Redesigning a minibinder against a hemerythrin-like metal-binding protein

The target was a hemerythrin-like metal-binding protein from Pseudomonadota.

Target sequence: MSNPPVFTWSDRFLLGHRTIDDTHREFVDCVDALLRARDAEIPAALDAFARHAEAHFAQEDAWLSAADFPTGGDCHIDEHAKVMASVREVQELVAKGEVEIARELAQALMDWFPGHADYMDSALATWLVKKSHDGRPLVLRRKENL

Starting binder sequence: MNYENLSDEELKERLRDELRAAVRYFEENGELSERFEEILKSPMTLKQRALMYMMLLIYKAEYRASRQ

Predicted complex (target, then binder):
Amino acid sequence: MSNPPVFTWSDRFLLGHRTIDDTHREFVDCVDALLRARDAEIPAALDAFARHAEAHFAQEDAWLSAADFPTGGDCHIDEHAKVMASVREVQELVAKGEVEIARELAQALMDWFPGHADYMDSALATWLVKKSHDGRPLVLRRKENL
Amino acid sequence: MNYENLSDEELKERLRDELRAAVRYFEENGELSERFEEILKSPMTLKQRALMYMMLLIYKAEYRASRQ
Repeated sequence: MSNPPVFTWSDRFLLGHRTIDDTHREFVDCVDALLRARDAEIPAALDAFARHAEAHFAQEDAWLSAADFPTGGDCHIDEHAKVMASVREVQELVAKGEVEIARELAQALMDWFPGHADYMDSALATWLVKKSHDGRPLVLRRKENL
Repeated sequence: MNYENLSDEELKERLRDELRAAVRYFEENGELSERFEEILKSPMTLKQRALMYMMLLIYKAEYRASRQ
């Protein structure tokens, strides 16, 4: 029997970009799984989180690296790098049997996520929506003009 | 500044006014202030950075309540 959820998705986290919102839901789920993991489950749960976070941040970093992204992109990318560095350090400690540090990491990520999303990811989401033709539906045509 | 040597209480005290100003700027302009970007670039542990964001959310709610 699993423990009840500790970190749950809320619609207050929605930023209005489908890909970001989908990956943020998965982020929340991975952090919750790590918070609830038993000691024997921690290495796998941490690895699943790390793979998810690595892919998630890499996608955001690619968008943030665009030449026309407003100010703050480098600051945002740097924060992702700092989080991943912490994740890597915790992975090394867990490999040596120090599993409780992974729960401390998960608690910090749960506390970090809402504010980081609200203050940094929201700007990215807004820019992506605006870039997709000022909010109009992105309907792909086989012909560009006619 | 390097914040890594500060306790949680010292961090809160040091950043309280700065983060309230950052919230006000963000709510009024829709952008991160230059000062807040400097704070974000400063060395902090992940736990300290999480605490900073939790303070920002509290001050956001405080700011919005004061405006109704």

Every structure and every change in binding described here was predicted by computation, not measured.

1. The first round made the substitution M54Q in helix 3 of the binder, where the methionine lay against target D111. With it, the starting design was predicted to be outperformed as a binder, and the variant became the running best. The glutamine kept the contact with D111. A polar amide probably made a better neighbor for that carboxylate than a hydrophobic thioether, although no new hydrogen bond appeared.

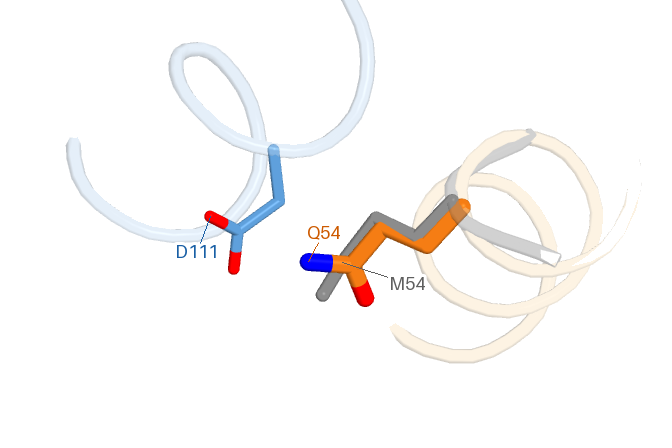
M54Q beside target D111, with the old side chain in gray, the new one in orange and the target in blue. Each close-up shows one of several predicted models, with close polar atoms joined by dashes; the description keeps to bonds found in a majority of the models.

2. V23I changed a valine in binder helix 1 that only grazed target Y119. Versus the running best, the variant was predicted to bind worse, and it was set aside. The isoleucine, larger by a methylene group, rested more fully against Y119. The contacts did not explain the loss, but added contact was evidently no guarantee of improvement.

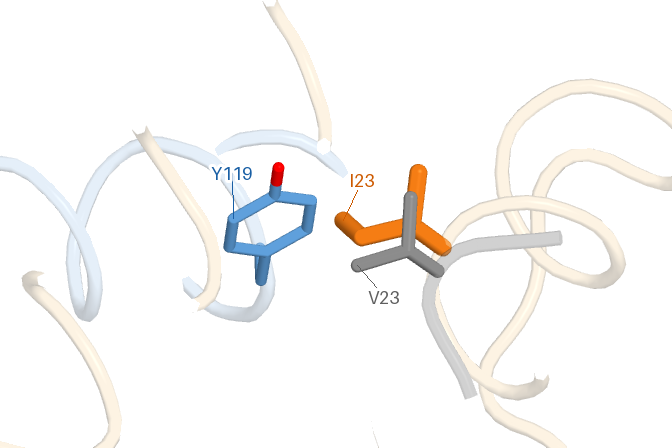
V23I beside target Y119.

3. E37K+A50L altered binder E37, which touched target C75 from helix 2, and binder A50, which sat against target A108, D111 and W112 from helix 3. Once the binder took on both, its engagement with the target was expected to be severely impaired, and neither was kept. The binder could no longer be placed reliably on the target. Leucine may have been too large for the space around the alanine, but this round alone could not separate that from the charge reversal.

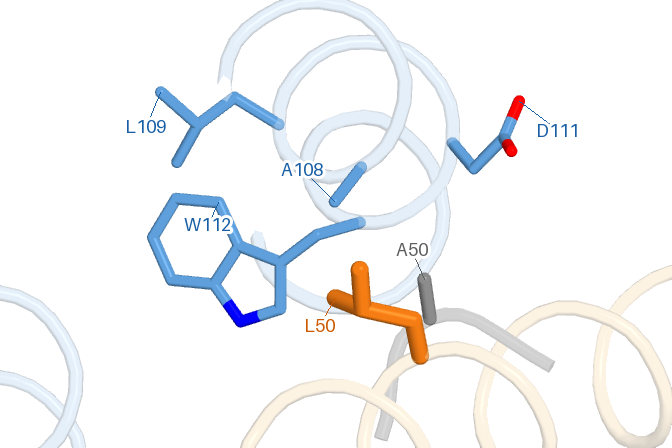
A50L among target A108, L109, D111 and W112.

4. E31D+L56F shortened a binder loop glutamate that brushed target T71 and enlarged a helix 3 leucine that leaned on target Y119. Modelled binding moved sharply downward relative to the running best, and the pair was dropped. Both new residues kept the old partners, while binder Y53 gained contact with Y119 and binder E37 left target C75. The phenyl ring may have nudged the surrounding interface, though neither substitution was tested alone.

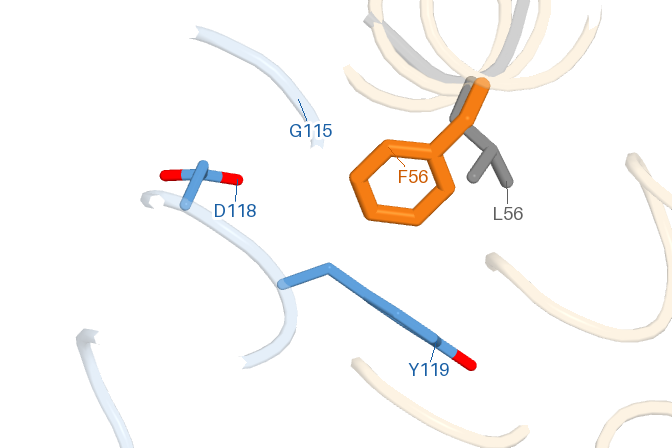
L56F near target G115, D118 and Y119.

5. E37Q removed the charge from the binder glutamate lying against target C75. This variant was predicted to bind about as tightly as the running best, which stayed in place. The glutamine still touched C75, although binder L40 lost contact with target M120. The negative charge at position 37 therefore seemed to contribute little.

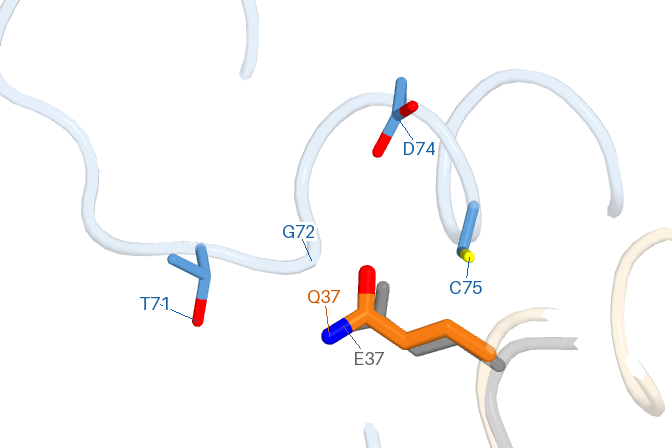
E37Q near target T71, G72, D74 and C75.

6. L32Y replaced a binder loop leucine that rested on target Y119. For the binder carrying it, the computed association was disfavored relative to the running best, so leucine stayed. The tyrosine kept the contact and formed hydrogen bonds to the backbone of target Y119 and M120. These additions did not account for the result; possibly they failed to repay the cost of taking the hydroxyl out of water.

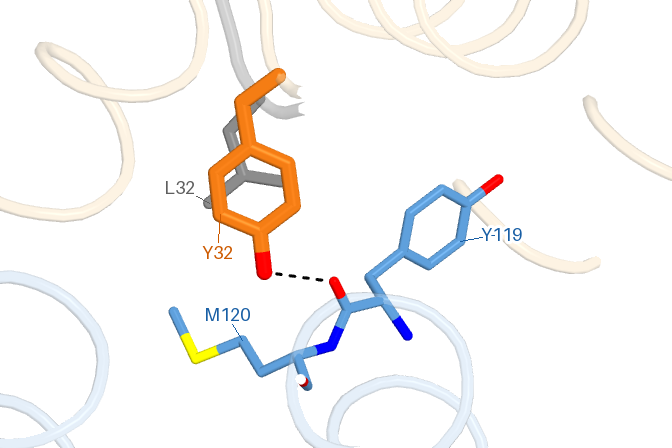
L32Y beside target Y119 and M120.

7. F26L+L56V shrank binder residues in helices 1 and 3 that both lay against target Y119. The running best was predicted to remain by far the better binder and was retained. Both smaller side chains still reached Y119, but binder L32 lost touch with it, and binder E37 with target C75. Removing bulk probably loosened the cluster around the tyrosine, though the share of each substitution was unknown.

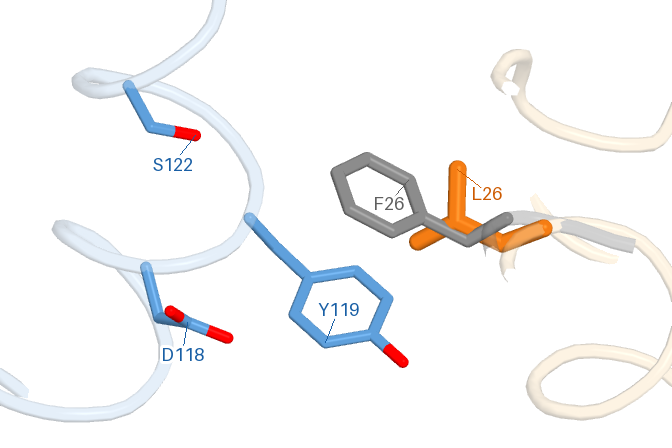
F26L near target D118, Y119 and S122.

8. L32Y+L57K changed the binder loop leucine on target Y119 together with a helix 3 leucine that covered target P114, G115 and D118. The pair was predicted to bind about as well as the running best and was not adopted. Binder K57 found no lasting partner, while Y32 touched target G72, C75 and Y119 and made a backbone hydrogen bond to target T71. Around Y119, binder F36 and Y53 came into contact as F26 withdrew. Binder R49 traded target W112 for K82, and binder Q54 left target D111. Since L32Y alone had fared worse, L57K apparently offset its cost, perhaps by allowing this rearrangement.

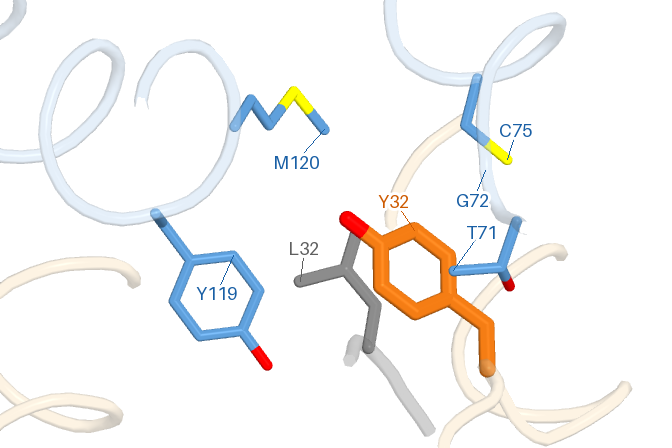
L32Y among target T71, G72, C75, Y119 and M120.

9. E37K, now on its own, reversed the charge of the binder residue beside target C75. Engagement with the target was expected to be preserved, and the running best was unchanged. The lysine kept the C75 contact, while binder L32 and L40 parted from target Y119 and M120, respectively. Position 37 had now accepted acidic, neutral and basic side chains, which pointed to A50L as the likely cause of the large loss in round 3.

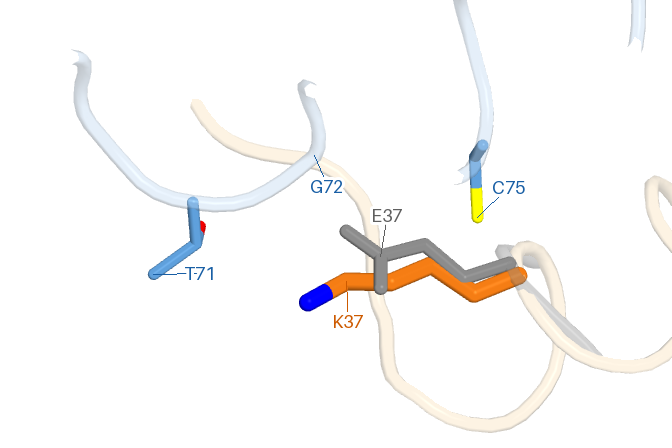
E37K near target T71, G72 and C75.

10. L32F put a plain aromatic ring in place of the binder loop leucine on target Y119. Predicted binding moved neither up nor down to any clear degree, and the substitution was not carried forward. The phenylalanine touched target Y119 and M120, and binder L56 gained a backbone hydrogen bond to Y119. A ring was thus tolerated here, suggesting that the penalty in round 6 had come from the tyrosine hydroxyl more than from size.

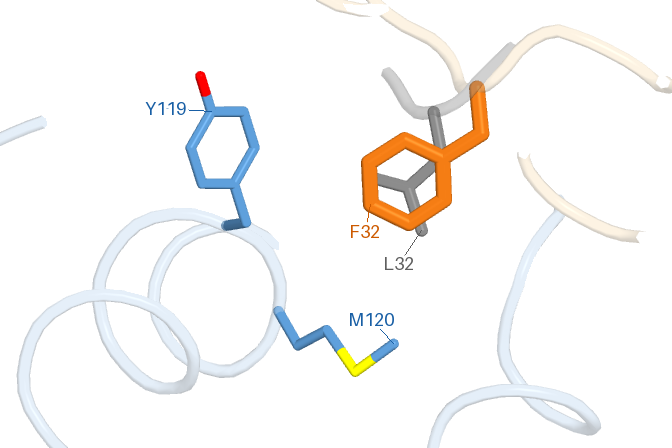
L32F beside target Y119 and M120.

11. K60F replaced a lysine in binder helix 3 that formed a salt bridge with target D118. The variant was computed to bind far less tightly than the running best and was discarded. The phenylalanine settled against target Y119, and binder L32 reached target M120, but the bridge to D118 was gone, as was the one between binder R49 and target E79. New hydrophobic contact apparently could not make up for the lost charge pairing.

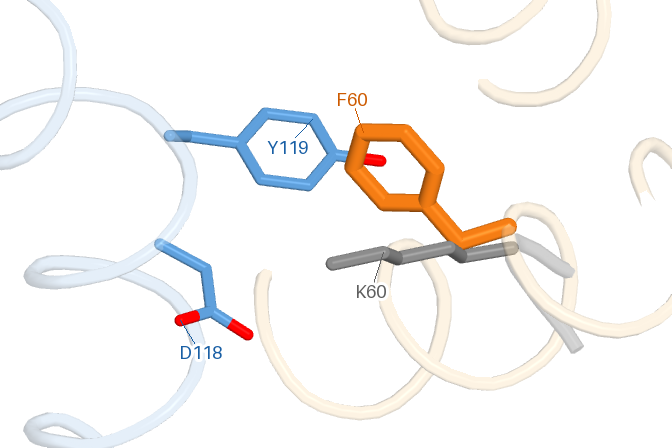
K60F beside target D118 and Y119.

12. L46F enlarged a leucine in binder helix 3 that nestled among target S86, A108, L109 and W112. The modelled association was less favorable than that of the running best, so leucine was kept. The ring gave up S86 and extended to target V83 and L105. Binder R49 shifted from W112 to target K82, and binder K41 lost its backbone hydrogen bond to K82. This largely hydrophobic patch seemed to admit the larger residue only by disturbing its neighbors.

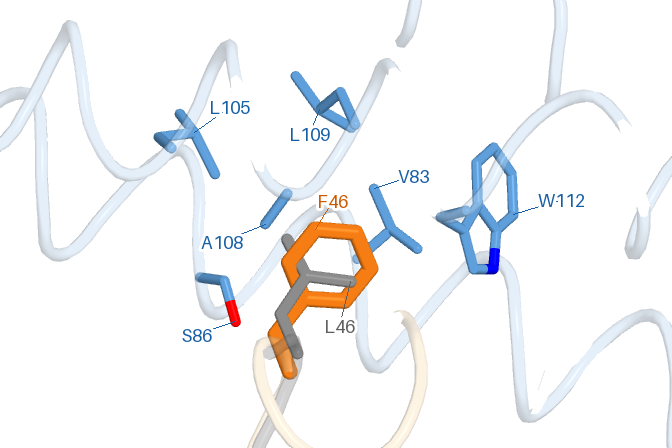
L46F among target V83, S86, L105, A108, L109 and W112.

13. E31S+R49W altered the binder loop glutamate that skimmed target T71 and a helix 3 arginine that lay against target W112 and formed a salt bridge with E79, close to the like charge of target K82. The running best was predicted to be much the better binder, and both substitutions were rejected. Binder S31 had no stable contact, and W49 touched E79 and K82 with neither the bridge nor the W112 contact. Binder L40 left target C75 and binder K41 lost its hydrogen bond to K82, while binder L32 gained target M120. Loss of the arginine was the more plausible cause, although it was not isolated.

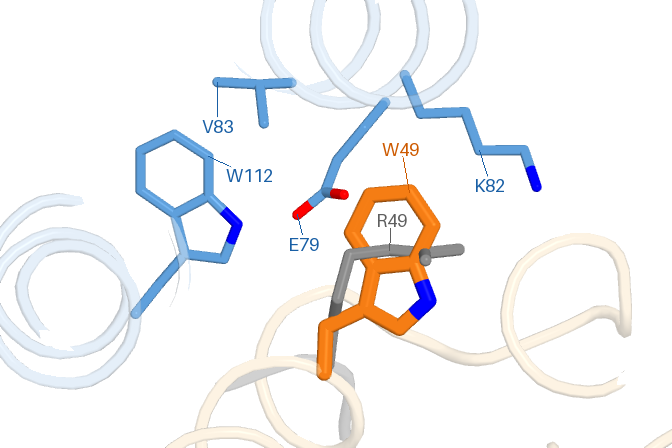
R49W among target E79, K82, V83 and W112.

14. K60R exchanged the binder lysine paired with target D118 for another basic residue. Versus the running best, it was predicted to bind better, and it was carried forward alongside M54Q. The arginine kept the salt bridge and also lay closely against D118, while binder L40 lost target M120. Its broad guanidinium group probably met the carboxylate more fully than the lysine amine had. Together with round 11, this suggested that the site needed a positive charge and was also sensitive to its shape.

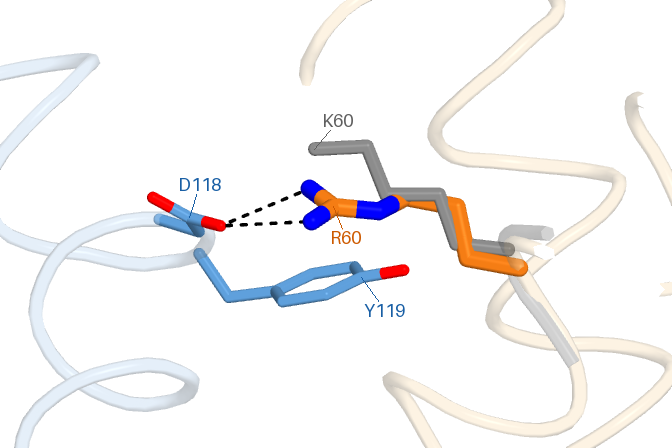
K60R beside target D118 and Y119.

15. F26H+L32N put polar residues at binder positions in helix 1 and the following loop, both of which had rested on target Y119. With the pair in place, engagement was expected to be enhanced, and the variant became the running best. The histidine stayed against Y119, and the asparagine formed a hydrogen bond to its backbone. Binder R60 also reached Y119, and binder L40 regained target M120. Keeping a ring at position 26 while adding a compact hydrogen-bonding group at 32 may have suited this partly polar site, but neither substitution could be credited alone.

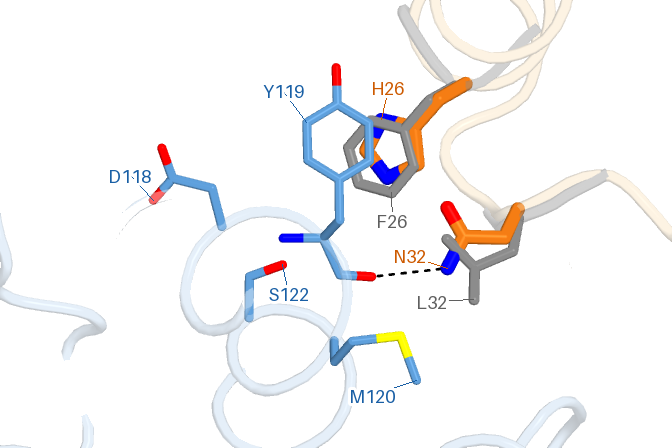
F26H+L32N near target D118, Y119, M120 and S122.

16. R49D reversed the charge of the binder arginine that bridged to target E79 and lay against W112, near target K82. Modelled binding moved steeply downward, and the running best stood. The aspartate placed a negative charge near E79, the binder shifted on the target, and binder K41 lost its backbone hydrogen bond to K82. An acid might have seemed a good partner for K82, but no such pair formed. As in round 13, the loss of a long, positive side chain able to reach E79 was the likely problem, here with repulsion added.

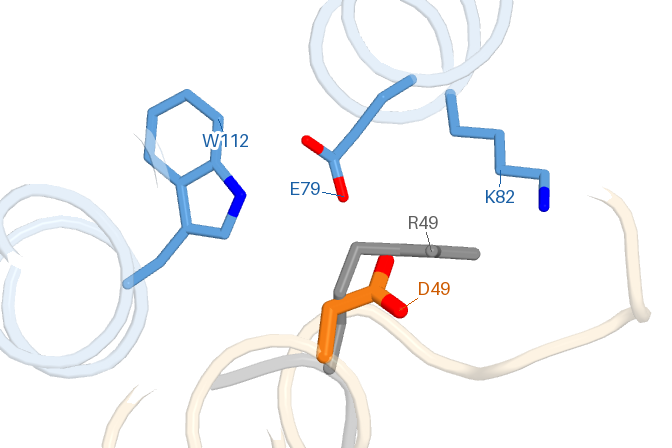
R49D near target E79, K82 and W112.

The best design overall was that of round 15, which carried F26H+L32N+M54Q+K60R. It was predicted to bind far better than the starting design, and its interface was modelled with confidence.

Final binder sequence: MNYENLSDEELKERLRDELRAAVRYHEENGENSERFEEILKSPMTLKQRALMYQMLLIYRAEYRASRQ

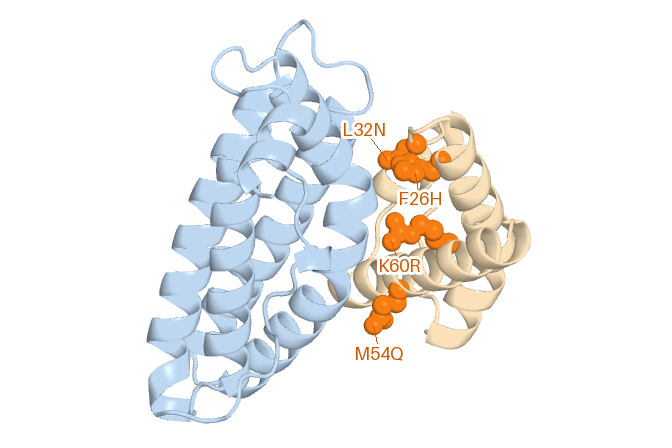
The whole final complex, with the target in pale blue, the binder in pale orange and the side chains that differ from the start as orange spheres.

The predictions favored a binder whose helix 3 carried most of the interface and met the target's acidic residues with polar or positive groups: arginine at 49 for target E79, glutamine at 54 for target D111, and arginine in preference to lysine at 60 for target D118. Beside target A108 and W112 they favored modest hydrophobic residues, with leucine at binder position 46 and, by inference, a residue as small as alanine at 50. Binder Y53, which hydrogen-bonded to target E79 and lay against W112, G115 and H116, was never varied, so its requirements remained untested.

Around target Y119, the favored binder combination was histidine at 26, asparagine at 32 and leucine at 56, whereas position 37, beside target C75, was largely indifferent to charge. The predictions argued against removing the positive charge at binder position 49 or 60, adding bulk at 23, 46 or probably 50, and introducing tyrosine alone at 32. They also suggested caution in resizing L56, although that was tried only alongside other substitutions.